Reading a Binder Against a GNAT Acetyltransferase, Change by Change

The target is a GNAT family acetyltransferase from Eubacteriales, and the binder is a 72-residue miniprotein.

Target sequence: MLNHKGTQVIMTKRLLLREIRESDYKDIYAYARKTEVAKYVSWNAHKSLNDSKEVCKMWVKQYETGDKYHWAIIFGGKMIGSIEVVKLIGETAYLGWTLDSAYWNHGIMTEAAIAVRDFLFNEIGVNALYACYITENIGSGRVMQKIGMNPCTAEAYYIPLGIENLKTEWDGLPFAFYTLKNLK

Binder starting sequence, the first working design: MSEEEEEERARRNLEKAIDFAVDSQEDYEEALRIAETSADAAEDLRDFLSRRGYHALLPVLKALRDWRRARR

Co-folded model of the target and the binder:
């Protein structure tokens, strides 16, 4: 049984992880407009400040239930990305994240993901994590490995979702799937 | 497996994928309506879900493709 606390503030060596605020929309637009940031995700790059503003409103509203886990990643006072639990199924959490390309390859997402992993395992009682990525996105795969996740099959990834035989490739792009069990 | 059984499985996958992607019943119902009625459902679903800030669209798009193939 999960001990829901919502998106609690987490401080790391370099980062503040906090709830997204409506006022973050300009920072979000600065990275979400970049085609290289959107290249490996299924959502569309933001085309205007208004796109980012409307998305922020949706995210802020989602916090009202107390069981949503979606952190702004703040570095030097600026929102440079986000990390979220896309869905909780029982005690299993599916992770997703995005980072401004200007901050790639500095260990930032790994630092954020470790903190979120530990929070979910130790404070919320999450029992397992899943994530997936397009294999050309080597950076996301490295993050998953560095936070201790191990490869798994697509079938294993989809079982908690109740999805069967979903084997259609997306535009010929291969995916890799990763999992991590809470061993405590 | 019969064609009817394959379509039913593909439909269940689509429903579960949409449920995975969205955070509200309202968005679930709209996404499903788009999947059922839009001439360009894949593009319209991607646009709808993106504009609502959802990031786990891929299972939805894969499940939609499977369902449409099973209906042919």
């Amino acid at each position: 049984m999960l001990n829901h606390k919502g998106t609690q503030v987490i401080m790391t060596k370099r980062l503040l992880l906090r709830e997204i605020r409506e006022s973050d929309y300009k920072d979000i637009y600065a990275y979400a407009r970049k085609t290289e940031v959107a290249k490996y995700v299924s959502w569309n790059a933001h085309k205007s400040l208004n796109d980012s503003k409307e998305v922020c409103k949706m995210w802020v509203k989602q916090y009202e239930t107390g069981d949503k886990y979606h952190w702004a990643i703040i570095f030097g006072g600026k929102m440079i990305g986000s990390i979220e639990v896309v869905k909780l199924i029982g005690e299993t959490a599916y992770l997703g994240w995005t980072l401004d390309s200007a901050y790639w390859n500095h260990g930032i997402m790994t630092e954020a993901a470790i903190a979120v992993r530990d929070f979910l395992f130790n404070e919320i009682g999450v029992n397992a994590l899943y994530a997936c990525y397009i294999t050309e996105n080597i950076g996301s795969g490295r993050v998953m490995q560095k936070i201790g996740m191990n490869p798994c099959t697509a079938e294993a990834y989809y079982i908690p979702l109740g999805i069967e035989n979903l084997k259609t490739e997306w535009d010929g792009l291969p995916f890799a799937f990763y999992t991590l069990k809470n061993l405590k | 497996m019969s064609e009817e059984e394959e379509e039913e499985r593909a439909r269940r996958n689509l429903e579960k994928a949409i449920d995975f992607a969205v955070d509200s019943q309202e968005d679930y119902e709209e996404a499903l309506r788009i999947a059922e009625t839009s001439a360009d459902a894949a593009e319209d679903l991607r646009d709808f879900l993106s504009r609502r800030g959802y990031h786990a669209l891929l299972p939805v798009l894969k499940a939609l493709r499977d369902w449409r193939r099973a209906r042919r």

Every structure here is a computer model and every outcome is a prediction computed from such models; nothing was measured.

Problem: If we swap in the A17S + F20Y + G53E variant, does the binder hold onto the target any differently?

Solution: Yes, it is predicted to lose much of its hold, and the working design stays. In helix 1, Phe20 lies against the target's Val86, Lys87, Tyr94 and Leu161, while Ala17 only grazes Ile163. In a loop, Gly53's backbone hydrogen-bonds to the target's Trp59. The variant yields no trustworthy complex, so its new contacts can't be read. Tyrosine's added hydroxyl may suit Phe20's greasy site poorly, but the three changes aren't separated.

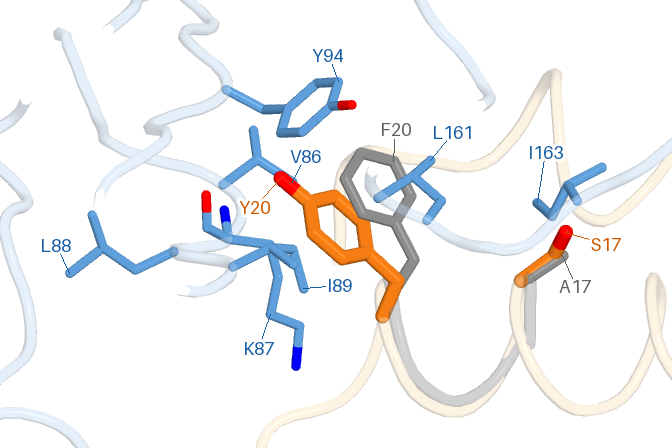
F20Y and A17S laid onto the earlier design's pose, with the old side chains gray, the new ones orange and target residues including Val86, Lys87, Tyr94, Leu161 and Ile163 blue. The close-ups each come from a single predicted structure, whose polar contacts are dashed; the text counts only contacts that most of the models share.

Problem: Claim: the G53P + L57H variant and the working design bind the target about equally. True or false?

Solution: False; the variant is predicted to bind far worse, and it is dropped. Gly53 again loses its modelled place beside Trp59. Leu57, at the start of helix 4, touches the target's Ser42 and hydrogen-bonds to it through its backbone. Again the model settles on no reliable complex. Proline has no backbone NH to offer and is rigid, which may disturb this loop, though L57H could share the blame.

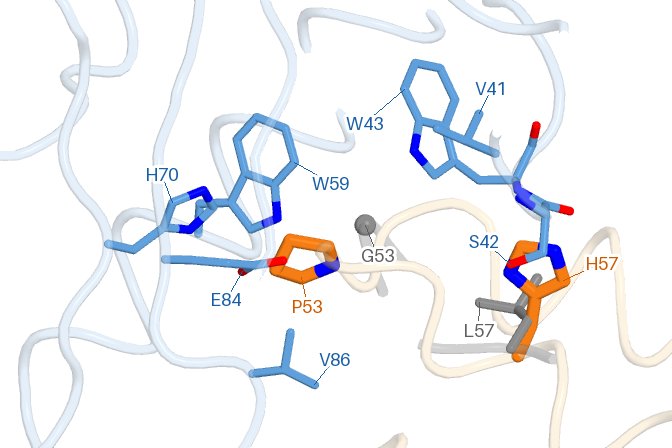
G53P and L57H laid onto the earlier design's pose, near the target's Ser42, Trp43 and Trp59.

Problem: When comparing with the working design, could you kindly tell me if the P59I + R65N version has improved binding to the target?

Solution: Yes, predicted binding has improved, and both changes are carried forward. Both sit in helix 4. Pro59 touches the target's Tyr158; Ile59 keeps that contact and adds Ile163. Arg65 gives up its contact with Trp170 and its hydrogen bond to Glu169's backbone, and Asn65 keeps only Thr168. The extra greasy contact from Ile59 is a plausible source of the gain, but the pair was tried together.

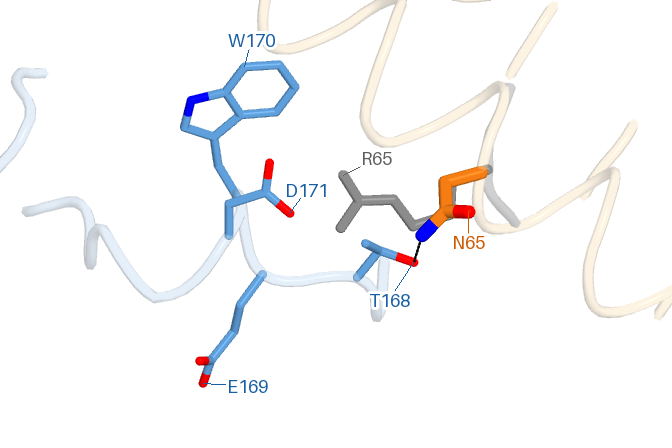
R65N, with the target's Thr168, Glu169 and Trp170.

Problem: Rate R9E + R46K: helps, hurts, or neutral?

Solution: Neutral, by prediction, so the working design keeps both arginines. In helix 1, Arg9 lies by the target's Glu164 and Asn165, with Lys167 an unfavorable like charge nearby. Glu9 instead has Glu164 as its like charge, but hydrogen-bonds to Asn165. In helix 3, Lys46 keeps contact with Asn44 but loses Trp170 and a hydrogen bond to Ser42's backbone. Gains and losses may roughly cancel.

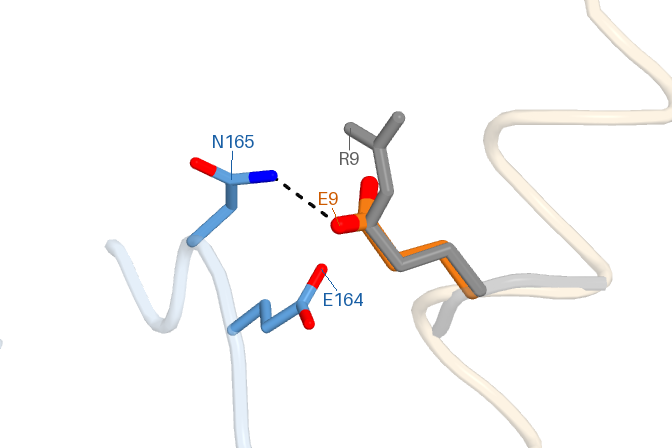
R9E, with the target's Glu164 and Asn165.

Problem: Would the E6K + D66V variant bind the target weaker than the working design, or stronger?

Solution: Weaker, most likely, and neither change is kept. In helix 1, Glu6 forms a salt bridge with the target's Lys167; Lys6 has the wrong charge for that and finds no lasting partner. In helix 4, Asp66 hydrogen-bonds to Thr168 and to the backbone of Lys167 and Thr168. Val66, with no polar group in its side chain, loses all of it. Either loss could explain the predicted decline.

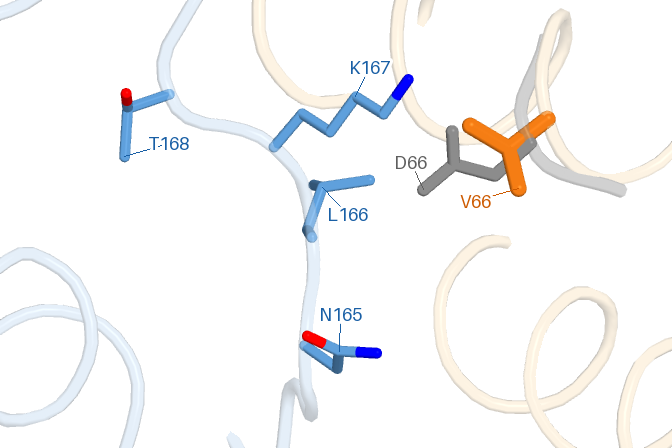
D66V, with the target's Lys167 and Thr168 among the residues drawn.

Problem: Give me a call on K62V + N65R: keep, cut, or indifferent?

Solution: Keep; predicted binding improves, and the working design now carries Val62 and, once more, Arg65. In helix 4, Lys62 touches the target's Leu166 and Trp170 and hydrogen-bonds to Tyr158. Val62 gives up that bond but adds contacts with Lys167 and Phe175. Arg65 replaces Asn65's contact with Thr168 by a salt bridge to Glu169 and contact with Trp170. A greasy residue at 62 and a positive one at 65 both look well matched, but the trial can't divide the credit.

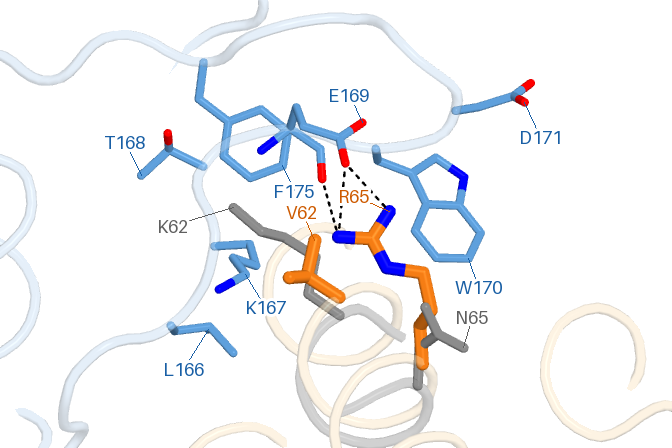
K62V and N65R, with the target's Leu166, Glu169, Trp170 and Phe175 among the residues drawn.

Problem: If we swap in the L61F + A63K variant, does the binder hold onto the target any differently?

Solution: Yes, it is predicted to hold on far less well, and the working design stands. In helix 4, Leu61 rests on the target's Trp170, whereas Phe61 turns up against Ser42. Ala63 touches Leu166; Lys63 trades that for Tyr158 and a salt bridge with Glu169. Nearby, Ile59 and Val62 also lose Leu166. The larger side chains may disrupt this greasy patch, at a cost the new salt bridge doesn't repay.

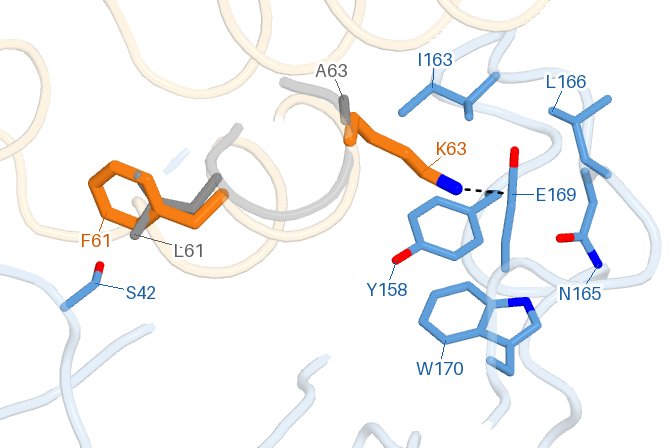
A63K and L61F, with the target's Ser42, Leu166, Glu169 and Trp170 among the residues drawn.

Problem: Claim: the N13E + H55G variant and the working design bind the target about equally. True or false?

Solution: False; the variant is predicted to bind far worse, and it is set aside. In helix 1, Glu13 keeps Asn13's contact with the target's Ile163 and its hydrogen bond to Glu164's backbone, and gains a salt bridge with Lys167. In the loop, His55 touches Trp43 and Trp59 and hydrogen-bonds to Glu84. Gly55 loses all three, gaining only a backbone hydrogen bond to Ser42. The missing side chain at 55 is the likelier culprit, though not an isolated one.

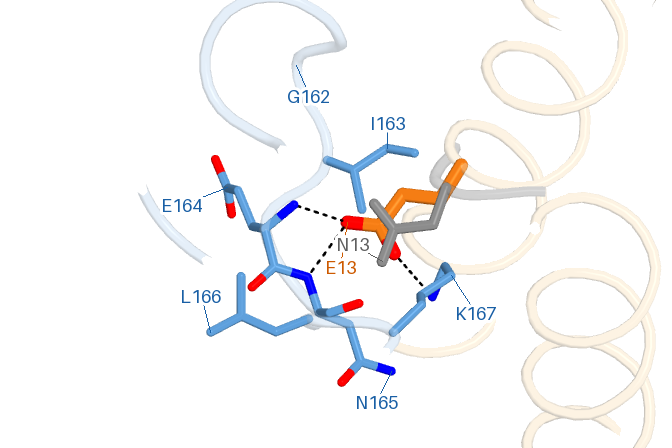
N13E, with the target's Ile163, Glu164, Asn165 and Lys167 among the residues drawn.

Problem: When comparing with the working design, could you kindly tell me if the D23V + R52D + L61F version has improved binding to the target?

Solution: No, predicted binding has declined, and the changes are not kept. In a loop, Asp23 hydrogen-bonds to the target's Gln62 and pairs with Lys68; Val23 still touches both but has no polar group to bond them. In helix 3, Asp52 swaps Arg52's contact with Met58 for hydrogen bonds to His70 and Ser82, beside the like charge of Glu84. Phe61 still meets Trp170. The whole pose shifts, and Gly53 loses its bond to Trp59, so no single cause stands out.

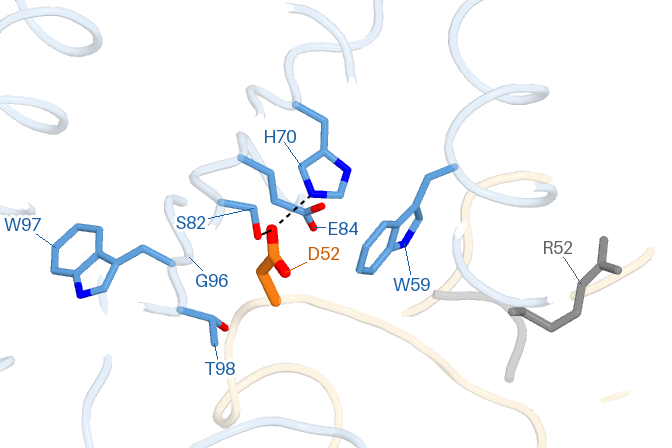
R52D, with the old binder laid onto the new pose and the target's His70, Ser82 and Glu84 among the residues drawn.

Problem: Rate D23Q + D47Y: helps, hurts, or neutral?

Solution: Hurts, and badly, by prediction; the working design is unchanged. Gln23 could still hydrogen-bond but, being uncharged, can't replace Asp23's salt bridge with the target's Lys68. In helix 3, Asp47 only skims Asn44, so Tyr47 puts a bulky ring at the interface's edge. No dependable complex emerges, and the known contacts alone don't explain so large a drop.

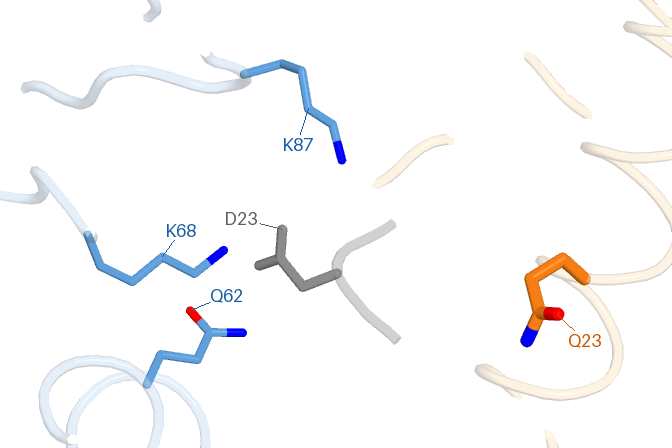
D23Q laid onto the earlier design's pose, with the target's Gln62, Lys68 and Lys87.

Problem: Would the A56N + R65N variant bind the target weaker than the working design, or stronger?

Solution: Probably neither; the two are predicted to be roughly equal, and the working design keeps Ala56 and Arg65. In the loop, Asn56 touches the target's Val86 just as Ala56 does. In helix 4, Asn65 stays against Trp170 but loses Arg65's salt bridge and hydrogen bond with Glu169. That salt bridge may therefore add little, unless A56N hides its loss.

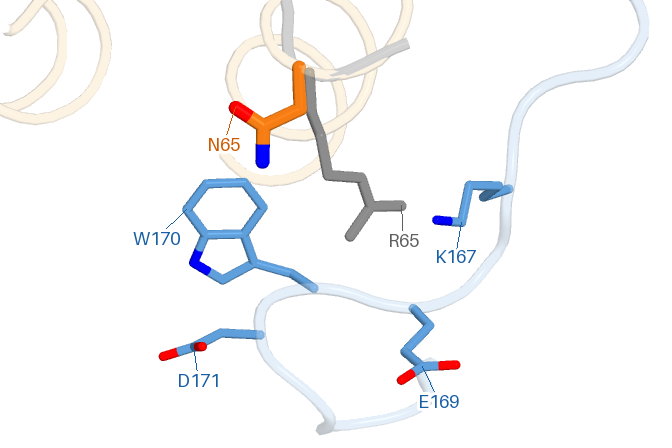
R65N, with the target's Lys167, Glu169, Trp170 and Asp171.

Problem: Give me a call on F20V + D47S + S50L: keep, cut, or indifferent?

Solution: Cut; predicted binding worsens greatly. Val20 still reaches the target's Lys87 and Leu161 but no longer Val86 or Tyr94, as expected of a smaller side chain without a ring. In helix 3, Leu50 can't make Ser50's hydrogen bond to Asn44's backbone, and it only skims Trp43 and Asn44. Ser47 touches nothing lasting, little different from Asp47. The losses at 20 and 50 both fit the result.

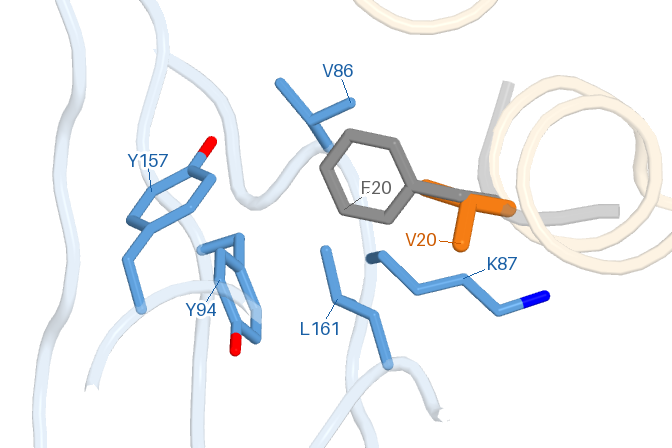
F20V, with the target's Val86, Lys87, Tyr94 and Leu161 among the residues drawn.

Problem: If we swap in the F20L + A63E variant, does the binder hold onto the target any differently?

Solution: Yes, it is predicted to lose hold heavily, so Phe20 and Ala63 remain. Leu20 gains Ile163 but, like Val20, misses the target's Val86 and Tyr94. Around it, the backbone hydrogen bonds from Asp19 and Val22 to Lys87 disappear, though Leu20 makes one of its own. Glu63 swaps Ala63's contact with Leu166 for a salt bridge with Lys167. An aromatic ring seems to fill the site at 20 better, though A63E may also contribute.

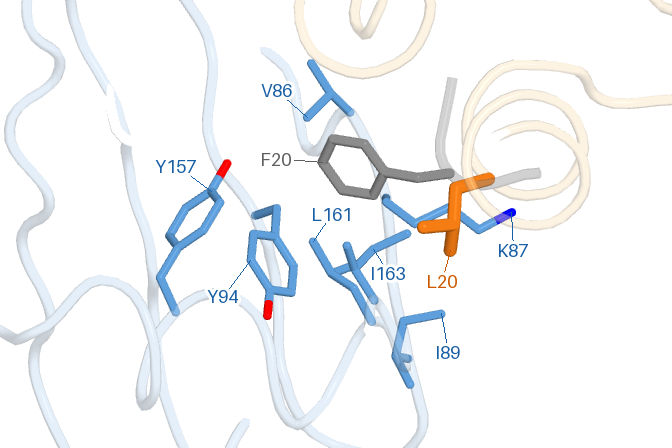
F20L, with the target's Val86, Lys87, Tyr94, Leu161 and Ile163 among the residues drawn.

Problem: Claim: the G53W + I59Y variant and the working design bind the target about equally. True or false?

Solution: False; the variant is predicted to bind far worse, and the working design holds. Gly53 sits by the target's Trp59 and Ile59 against Leu166. Once more no credible complex forms. Trp53 is far bulkier than glycine, and Tyr59 is larger and more polar than isoleucine. Either may fit badly, and the trial can't say which matters more.

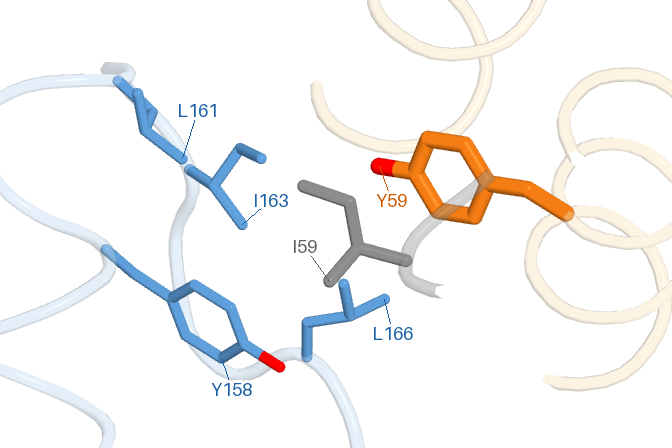
I59Y laid onto the earlier design's pose, with the target's Tyr158, Leu161, Ile163 and Leu166.

Problem: When comparing with the working design, could you kindly tell me if the K16N + D23S + H55Q version has improved binding to the target?

Solution: Yes, predicted binding has improved, and all three changes are adopted. In helix 1, Asn16 trades Lys16's contact with the target's Ile163 for contact with Gly162 and a hydrogen bond to its backbone. Ser23 keeps the hydrogen bond to Gln62 but not the salt bridge with Lys68. Gln55 keeps His55's contacts with Trp43, Trp59 and Glu84, and its backbone now bonds to Ser42. New polar contacts at 16 and 55 may outweigh the lost salt bridge, but the shares are unknown.

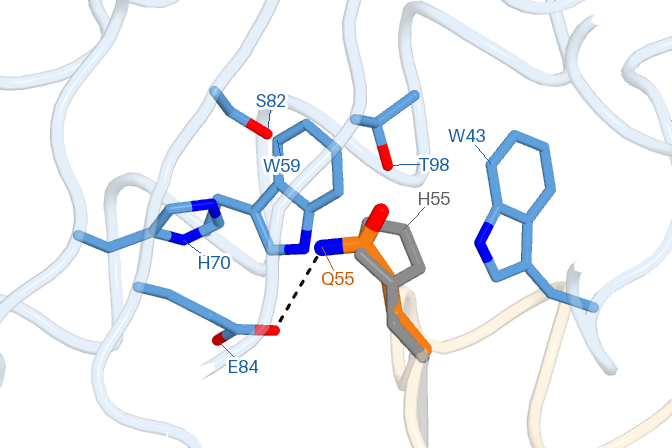
H55Q, with the target's Trp43, Trp59 and Glu84 among the residues drawn.

The last working design is the best overall, and it is predicted to bind far better than the start. It differs by K16N, D23S, H55Q, P59I and K62V.

Final binder sequence: MSEEEEEERARRNLENAIDFAVSSQEDYEEALRIAETSADAAEDLRDFLSRRGYQALLIVLVALRDWRRARR

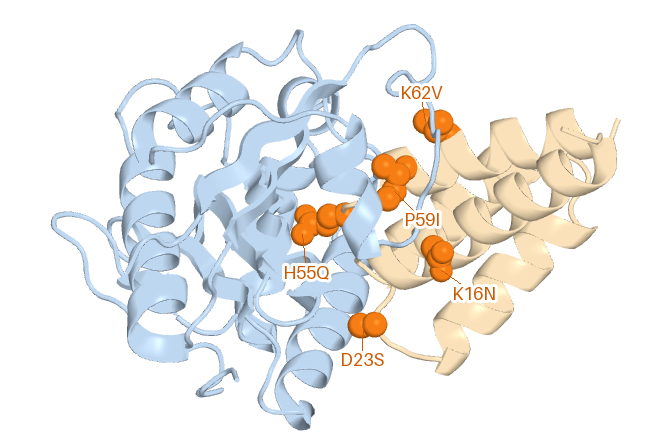
The whole final complex, target pale blue and binder pale orange, with the side chains that differ from the start as orange spheres.

What does this target want from a binder? The predictions favor Phe at 20, set among Val86, Lys87, Tyr94 and Leu161; Tyr, Val and Leu all came with large predicted losses, always in company. They favor leaving Gly53 alone, since Glu, Pro and Trp there each came with a failed model. Position 55 wants a side chain that reaches Trp43, Trp59 and Glu84, as His and Gln do and Gly can't. Along helix 4, they favor greasy residues of modest size facing Leu166 and Trp170: Ile59, Leu61, Val62 and Ala63. Larger or charged replacements tried at 59, 61 and 63 all came with losses. Polar partners seem useful at Glu6, Ser50 and Asp66, while 23 accepts Ser but fared poorly with Val or Gln. Positions 9, 46 and 65 look tolerant. The lesson to avoid is trading a well-filled greasy contact for a new salt bridge, which never paid off at 63. Because changes came in groups, each of these remains a computed tendency, not a proven rule.